Design review: a minibinder against a Cytophagales HTH cro/C1-type domain-containing protein

The surface this binder covers is formed by two helices of the target, an HTH cro/C1-type domain-containing protein from Cytophagales, and by the stretch leading toward its C terminus. It mixes nonpolar patches with charged side chains. All structures and binding effects described here are model predictions, and experiments could show something different.

Target sequence: MPNHKNKDTEVTTPEAEKHILRQLSEPVSRVFIAMRKEKGYTSYESFAFDVDFPRAQYWRVETGRHNLTLRTLARLLAIHDVPVVQFLRHVIAEHEAMYPPSKMAGRPSKE

Starting binder sequence, 91 residues: SSRVLLEVADLLEEEARNSPFFGYSYANAVLYRFIERLEASPDADSEEGRRVLEEAYELYRELSAKIRSSDGFSPEGVRRFIRELRERARA

Backbone model:
Amino acid sequence: MPNHKNKDTEVTTPEAEKHILRQLSEPVSRVFIAMRKEKGYTSYESFAFDVDFPRAQYWRVETGRHNLTLRTLARLLAIHDVPVVQFLRHVIAEHEAMYPPSKMAGRPSKE
Amino acid sequence: SSRVLLEVADLLEEEARNSPFFGYSYANAVLYRFIERLEASPDADSEEGRRVLEEAYELYRELSAKIRSSDGFSPEGVRRFIRELRERARA
């Protein structure tokens, strides 16, 4: 799939939007998985049931197949009782784990 | 050296007490902020400062490898890593 069309040199394209959306959604999903596991839930279904959240919607949250409204995000953070700033710090940490700074990249082991 | 290992162990333990959860990704982010402080230090260009930075970079890479493991979200894993740092500092 092309990132740019020959006639369109503008930055804003559906491909650019999709890439940014993934960078936003995937780290958020990882944080929700971590918060669920910290509460001792091995299954997303049991967590969603216990907090009265629709299972299909929650599955999309955890798999990165989501477009959360701020209202839904606020509901999930209220359920976890996590301060907004702490949540954002964890999202940054997951993003950095996925896209580490190049100066920290070590020579990988051959094994 | 044992000073860097203990300082990192103390830092990670303090952040673990103050966070609602504490996995390898967050521990690695905390360590990265520590490295940034070392790099900004007036002593960063000294022989000792460079050695300390290299030790911190190696610890960052060790934690990064654990993020990719099957236990990447484990607070127990980070607590074990902290204990290992303290053991290494005593050797």
């Amino acid at each position: 799939m092309p990132n740019h069309k020959n006639k369109d040199t503008e930055v804003t394209t559906p491909e650019a939007e999709k890439h940014i959306l993934r960078q936003l959604s995937e780290p958020v999903s990882r944080v929700f998985i971590a918060m669920r596991k910290e509460k001792g839930y091995t299954s997303y279904e049991s967590f969603a049931f216990d907090v009265d959240f629709p299972r299909a919607q929650y599955w999309r949250v955890e798999t990165g197949r989501h477009n959360l409204t701020l209202r839904t995000l606020a509901r999930l953070l209220a359920i976890h009782d996590v301060p907004v700033v702490q949540f954002l710090r964890h999202v940054i940490a997951e993003h950095e784990a996925m896209y580490p700074p190049s100066k920290m990249a070590g020579r990988p082991s051959k094994e | 050296s044992s000073r860097v290992l203990l300082e990192v162990a103390d830092l990670l333990e303090e952040e673990a007490r103050n966070s609602p959860f504490f996995g390898y990704s967050y521990a690695n982010a905390v360590l990265y902020r520590f490295i940034e402080r070392l790099e900004a230090s007036p002593d960063a260009d000294s022989e000792e400062g460079r050695r300390v930075l290299e030790e911190a970079y190696e610890l960052y890479r060790e934690l990064s490898a654990k993020i990719r493991s099957s236990d990447g979200f484990s607070p127990e894993g980070v607590r074990r890593f902290i204990r290992e740092l303290r053991e290494r500092a005593r050797a």

In the starting design, the binder loop carrying S19, P20 and F21 meets the target around V31, M35, V82 and H90, while F73, in another binder loop, touches target A34. The binder's second helix runs past target A93 and forms salt bridges to E96 and K103. Side chains from the binder's second and third helices gather around target M104. Every replacement below is in the binder and is made on the best design so far.

1. With P to E at position 20, predicted binding is weakened relative to the starting design. Binder P20 is a loop residue resting against target V82 and H90, and the glutamate variant cannot be placed on the target with confidence. Proline restricts the backbone and offers a nonpolar ring, so a flexible, charged side chain may both loosen the loop and make a poor neighbor for valine. The starting design is kept.

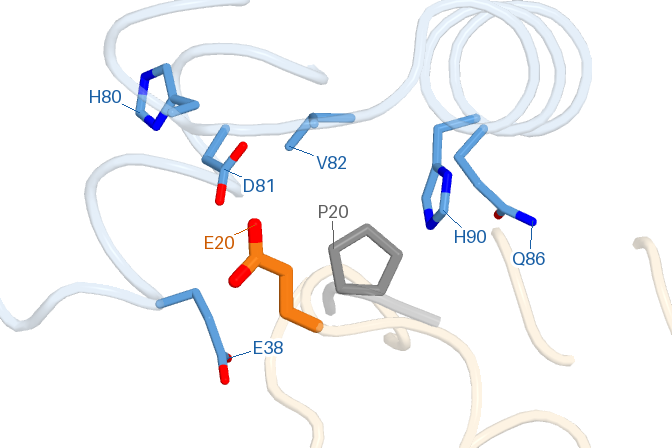
P to E at position 20, overlaid on the earlier design's pose near target V82, Q86 and H90, with the old side chain in gray, the new one in orange and target residues in blue. These views use one predicted model apiece and draw its polar contacts as dashes; the discussion ignores those that don't recur across predictions.

2. The next design combines A to G at position 29 with E to A at position 39, and is predicted to bind far more weakly than the best design so far. Both positions are in the binder's second helix, where A29 touches target A93 and E39 forms a salt bridge with target K103. No reliable complex emerges. Glycine removes a methyl group and tends to destabilize helices, while alanine at 39 removes the charge. Either could be responsible, and neither is kept.

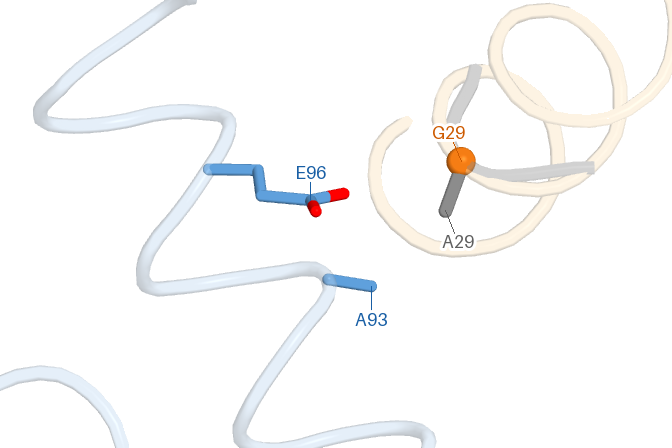
A to G at position 29, overlaid on the earlier design's pose, with target A93 and E96.

3. For R to W at position 61, the predicted verdict is an improved binder. In the binder's third helix, R61 only grazes target M104, whereas W61 lies against R107 and P108 in the target's C-terminal loop. Binder E58 also gains a salt bridge with target R107, and binder S25 settles against target E94. The broad indole ring probably suits proline and the long arginine side chain, and removing a positive charge near R107 may help too. This becomes the best design so far, and W61 is carried forward.

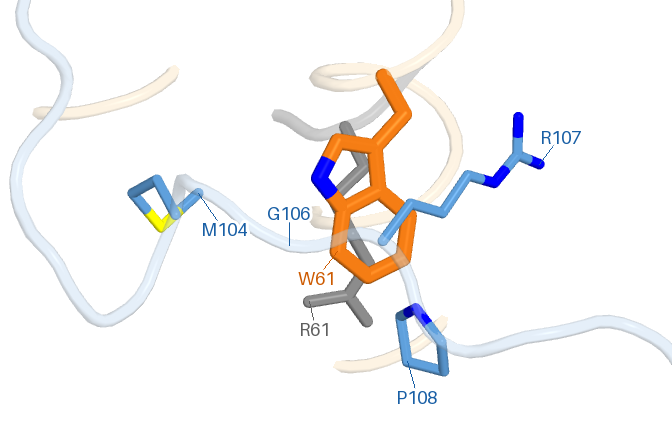
R to W at position 61, with target M104, G106, R107 and P108.

4. Due to F to L at position 21, the modelled interaction is undermined. Binder F21 reaches from its loop to target V31, A34, M35, E38, V82 and H90, and its backbone hydrogen-bonds to H90. Leucine retains only M35, E38 and H90, without the hydrogen bond. Binder P20 also loses target V82 and Q86, and binder F73 loses target I33. Leucine is nonpolar but seems too small to span this pocket and hold the neighboring loop in place. F21 stays.

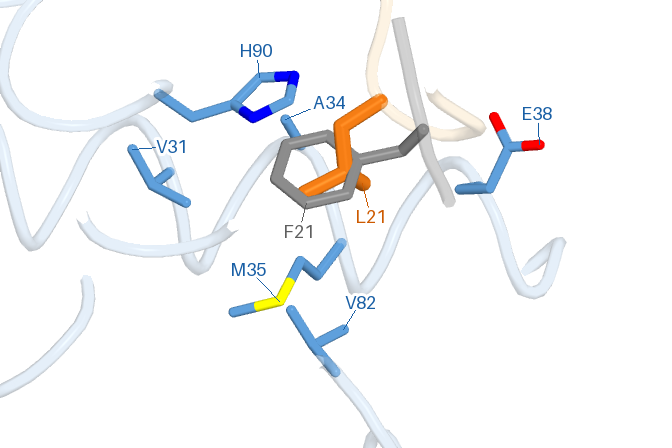
F to L at position 21, with target V31, A34, M35, E38, V82 and H90.

5. Consider F to R at position 21: predicted affinity is greatly lowered. The phenylalanine's contacts give way to a complex too uncertain to interpret. Although target E38 is close enough to suggest a charge partner, much of the pocket is valine, alanine and methionine. The likely cost is that of putting a charged group where a nonpolar ring fits. The replacement is dropped.

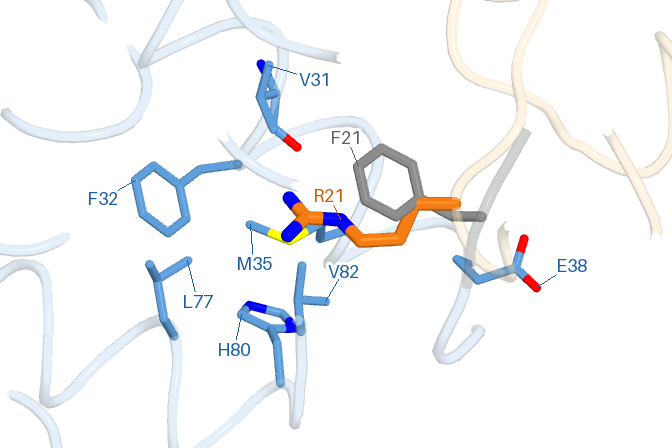
F to R at position 21, overlaid on the earlier design's pose, with target V31, M35, E38 and V82 among the residues drawn.

6. When it comes to F to M at position 21, predicted binding gets worse. Methionine keeps only target M35 and H90, and the backbone hydrogen bond is lost. Binder P20 leaves target V82 and binder F73 leaves target I33. A new salt bridge from binder D71 to target K37 and a contact from binder F73 to target E38 do not compensate. As with leucine, nonpolar character appears insufficient without the breadth of the ring, so F21 remains.

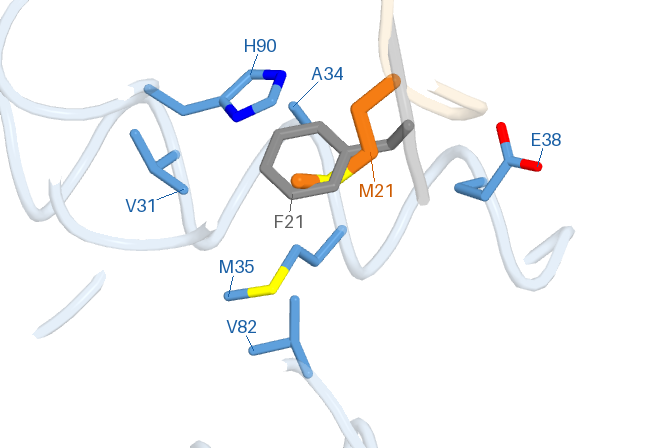
F to M at position 21, with target V31, A34, M35, E38, V82 and H90.

7. With Y to D at position 60, predicted binding is sharply weakened. Binder Y60, in the third helix, is part of the group surrounding target M104, and the aspartate variant has no dependable placement. Methionine pairs well with aromatic rings. A short carboxylate probably leaves it uncovered and brings charge into a nonpolar cluster. Y60 is retained.

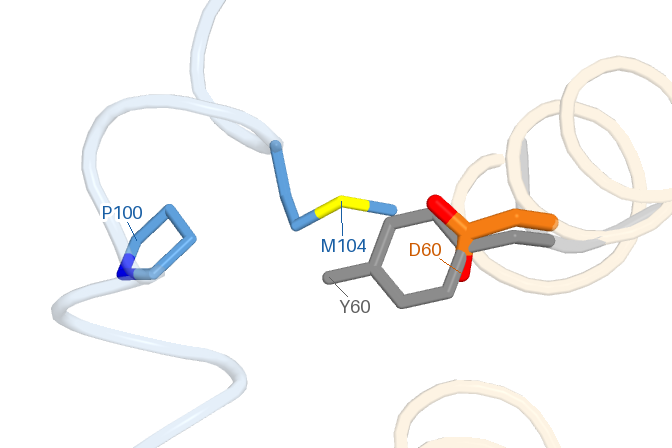
Y to D at position 60, overlaid on the earlier design's pose, with target P100 and M104.

8. The design with A to N at position 29 is expected to bind far more weakly than the best design so far. Binder A29 faces target A93, and with asparagine the model no longer settles on a trustworthy complex. Facing alanines let two helices approach closely, so a larger polar group may not fit. Asparagine, like the glycine in design 2, also favors helices less than alanine does. A29 stays.

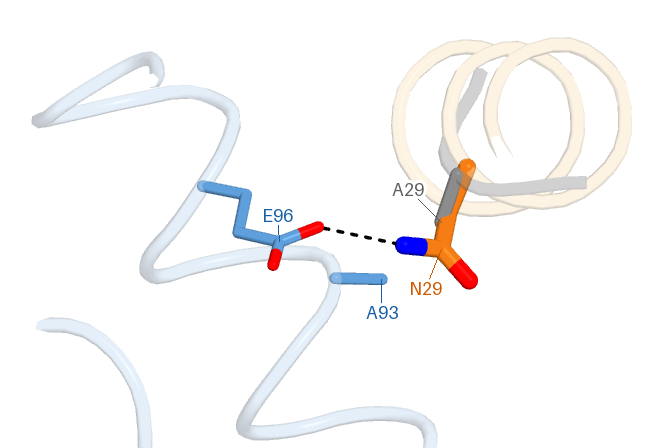
A to N at position 29, with target A93 and E96.

9. For P to L at position 20 together with S to E at position 25, the predicted verdict is a severely impaired binder. In the best design so far, binder P20 touches target V82 and Q86, and binder S25, in the second helix, hydrogen-bonds to target E94. The variant's binding mode is unresolved. Glutamate at 25 would set like charges together, and leucine lacks proline's backbone constraint. Their effects cannot be separated, and both are discarded.

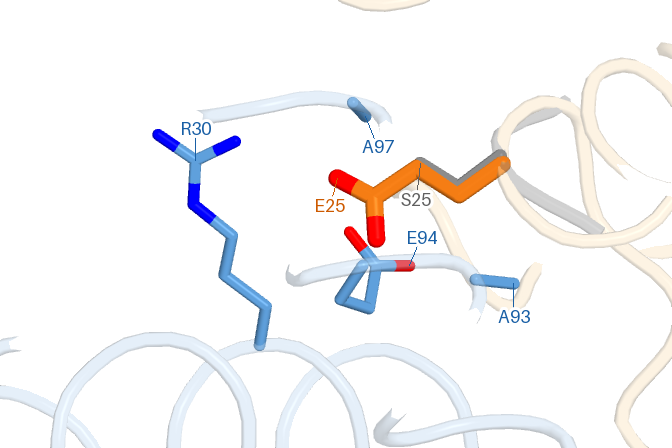
S to E at position 25, overlaid on the earlier design's pose, with target R30, A93, E94 and A97.

10. Due to R to I at position 33, the modelled interaction is badly undermined. Binder R33 extends from the second helix to form a salt bridge with target E96, and the isoleucine variant yields no convincing complex. A short, branched hydrocarbon has neither the reach nor the charge to meet that glutamate. Since this is the only change, it suggests that the charge pair matters. R33 is kept.

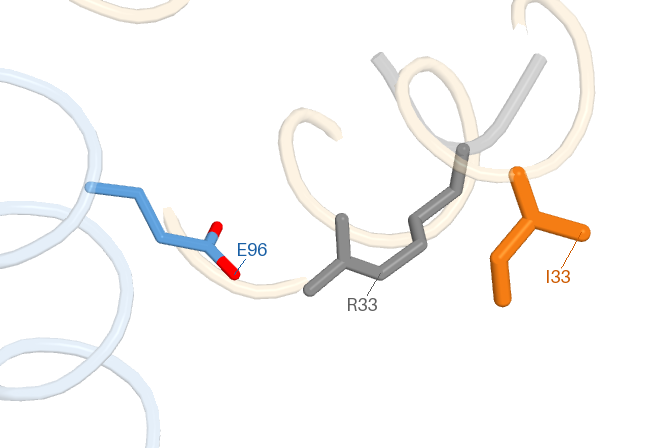
R to I at position 33, with target E96.

11. Consider P to G at position 20 with Y to F at position 32: predicted affinity is much lower. Before the change, binder P20 meets target V82 and Q86, and binder Y32, in the second helix, lies against target P101, K103 and M104. Afterward the arrangement is uncertain. Phenylalanine removes only a hydroxyl, while glycine removes a ring and frees the backbone. Loop flexibility would fit the other results at position 20, but the hydroxyl cannot be ruled out. Neither replacement is adopted.

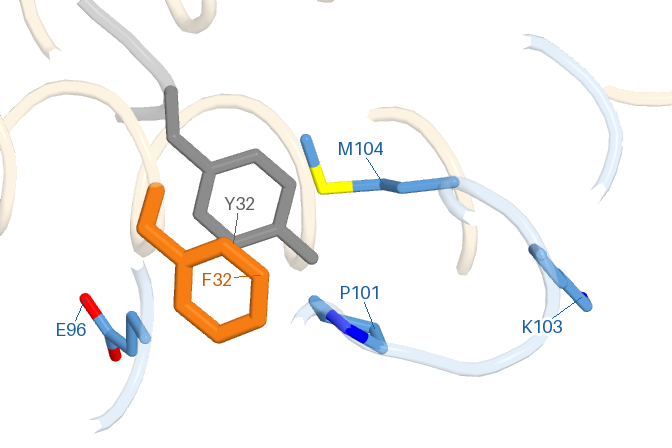
Y to F at position 32, with target E96, P101, K103 and M104.

12. As for Y to L at position 26, predicted binding gets worse. Binder Y26, in the second helix, covers target R89, H90 and A93, and leucine no longer reaches R89. Binder P20 also loses target V82 and Q86, and binder F21 loses target V31. Salt bridges appear from binder E15 to target R89 and from binder D71 to target K37, and binder F73 meets target E38, but these gains fall short. A flat ring probably seats this helix and the adjoining loop better. Leucine is not kept.

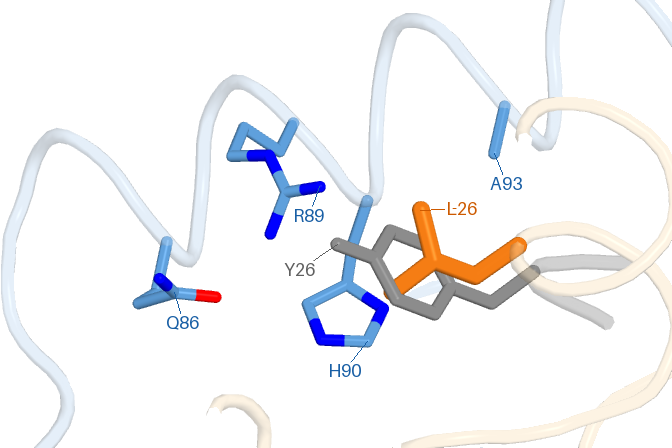
Y to L at position 26, with target Q86, R89, H90 and A93.

13. With F to T at position 21 and E to D at position 39, predicted binding is greatly weakened. Binder F21 had filled the pocket between target V31 and H90, and binder E39 had paired with target K103. The variant cannot be positioned reliably. Small, polar threonine could be enough to explain this, given the other results at 21, although the shorter aspartate may also struggle to reach the lysine. Both are dropped.

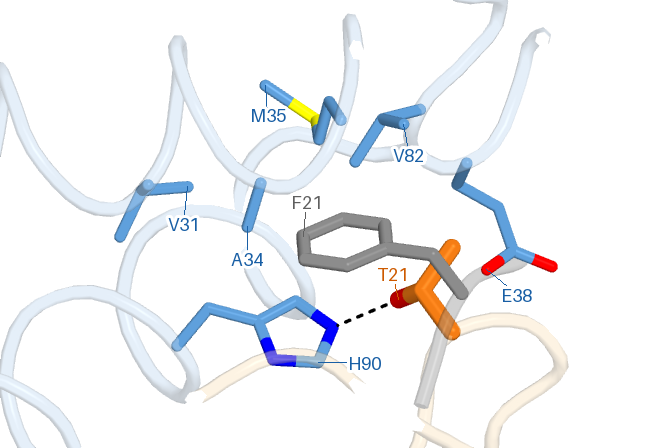
F to T at position 21, with target V31, A34, M35, E38, V82 and H90.

14. The design with I to L at position 35 and F to D at position 73 is predicted to bind much more weakly than the best design so far. Here binder I35, in the second helix, only brushes target M104, while the loop residue F73 lies along target R30, I33, A34 and K37. No credible complex results. Exchanging a ring for a carboxylate beside I33 and A34 is the more drastic change, even with basic residues nearby, but leucine's share is unknown. Neither is retained.

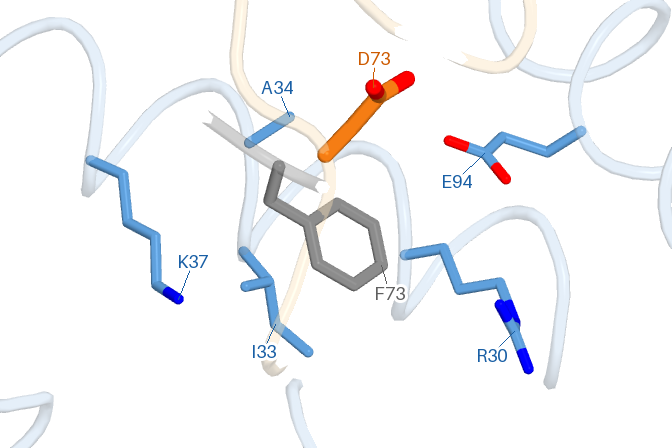
F to D at position 73, with target R30, I33, A34, K37 and E94.

15. For Y to F at position 26 together with E to Q at position 58, the predicted verdict is an improved binder. Binder F26 keeps the tyrosine's contacts with target R89, H90 and A93, consistent with the ring being the useful part. In the third helix, Q58 gives up the salt bridge to target R107 and only skims target S109. Binder E15 gains a salt bridge with target R89, and binder F73 loses target I33. This exchange does not clearly explain the gain, and neither replacement can be credited alone. Both go forward in the new best design so far.

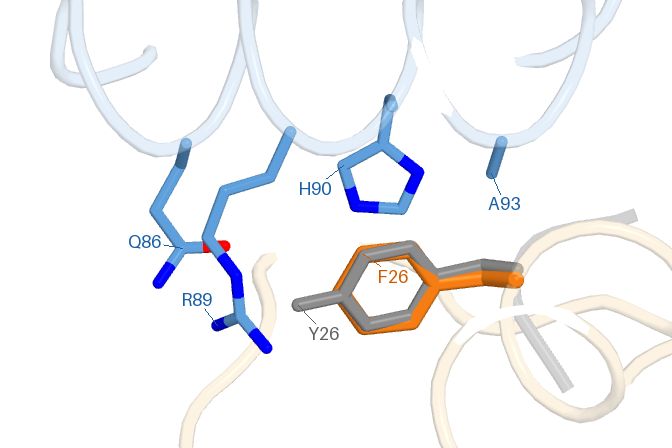
Y to F at position 26, with target Q86, R89, H90 and A93.

16. Due to E to W at position 15, the modelled interaction is strongly undermined. Binder E15, in the first helix, pairs with target R89, whereas tryptophan makes no consistent contact with the target. Binder I35 gains contact with target M104, to little avail. Losing the charge pair plausibly contributes, but earlier designs managed without it, so the contacts do not fully explain the size of the drop. E15 stays.

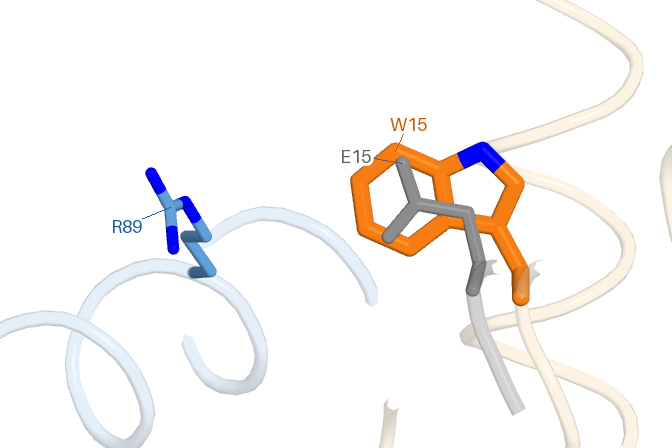
E to W at position 15, with target R89.

17. Consider F to Y at position 73: predicted affinity is raised. Binder F73 by now rests against target A34, K37 and E38. Tyrosine preserves these contacts and adds a hydrogen bond to E38, while binder F21 gains target V82 and binder I35 gains target M104. This edge of the site seems to suit a ring with a polar tip, which can cover nonpolar atoms and also engage the carboxylate. Y73 joins the best design so far.

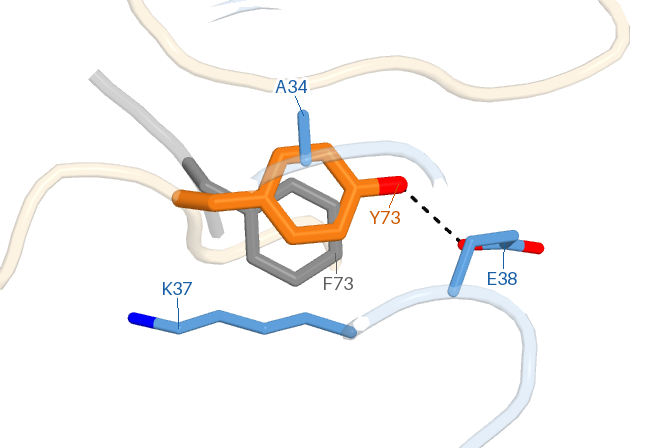
F to Y at position 73, with target A34, K37 and E38.

18. When it comes to E to Q at position 15 with Y to F at position 60, predicted binding gets far worse. Binder E15 had paired with target R89 and binder Y60 had lain against target M104, but the variant has no well-defined placement. Both changes look mild, one removing a charge and the other a hydroxyl. The first would agree with design 16, though the pairing leaves the cause open. Neither is carried forward.

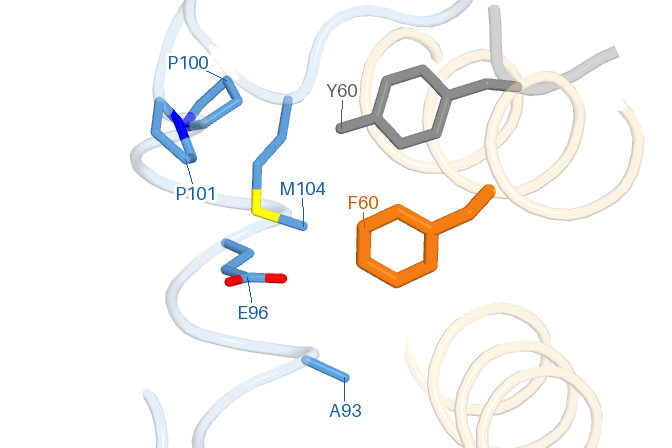
Y to F at position 60, with target A93, E96, P100, P101 and M104.

19. With I to D at position 35, predicted binding is severely weakened. Binder I35 touches target M104, and the aspartate variant gives no complex that can be trusted. As at position 60, a carboxylate probably disrupts the nonpolar surroundings of the methionine, and it may destabilize the binder's helix as well. I35 is retained.

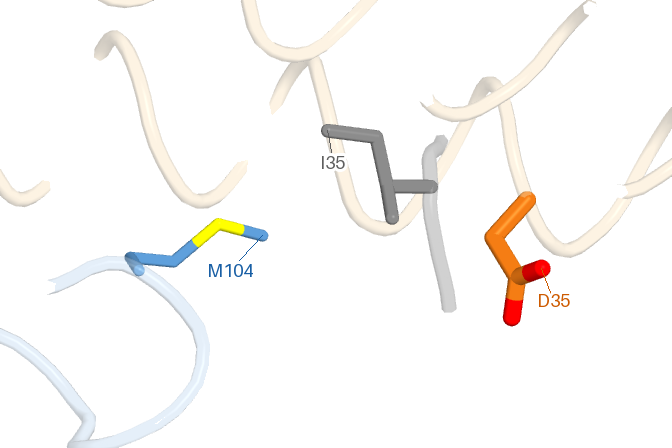
I to D at position 35, overlaid on the earlier design's pose, with target M104.

The best design overall is design 17, which carries Y to F at position 26, E to Q at position 58, R to W at position 61 and F to Y at position 73. It is predicted to bind far better than the starting design, and its interface is modelled with confidence.

Final binder sequence: SSRVLLEVADLLEEEARNSPFFGYSFANAVLYRFIERLEASPDADSEEGRRVLEEAYQLYWELSAKIRSSDGYSPEGVRRFIRELRERARA

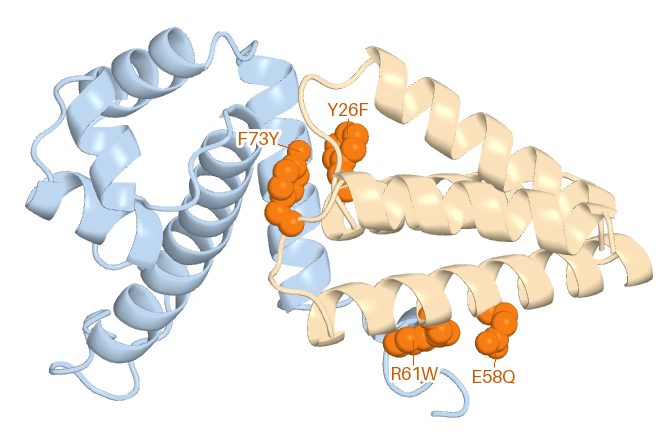
The whole final complex, with the target in pale blue, the binder in pale orange and the side chains that differ from the start as orange spheres.

For this target, the predictions favor aromatic rings at several binder positions. Phenylalanine at 21 fills the pocket around target V31, M35, V82 and H90 better than any alternative tried. A ring at 26 covers target R89, H90 and A93, tryptophan at 61 extends the interface to target R107 and P108, and tyrosine at 73 adds a hydrogen bond to target E38. Target M104 is best left surrounded by binder Y32, I35, Y57 and Y60, although Y57 is untested and Y32 was changed only in a pair.

Between these rings, the predictions favor proline at binder position 20 and alanine at 29, opposite target A93. They also favor arginine at 33 for target E96 and glutamate at 15 for target R89. Binder S19 and S25 hydrogen-bond to target H90 and E94, and binder E39 pairs with target K103, but their separate worth is not established. The changes to avoid, on these predictions, are charge in the position 21 pocket or beside target M104, aliphatic side chains in place of the rings at 21 and 26, and new peripheral salt bridges that come at the expense of central packing.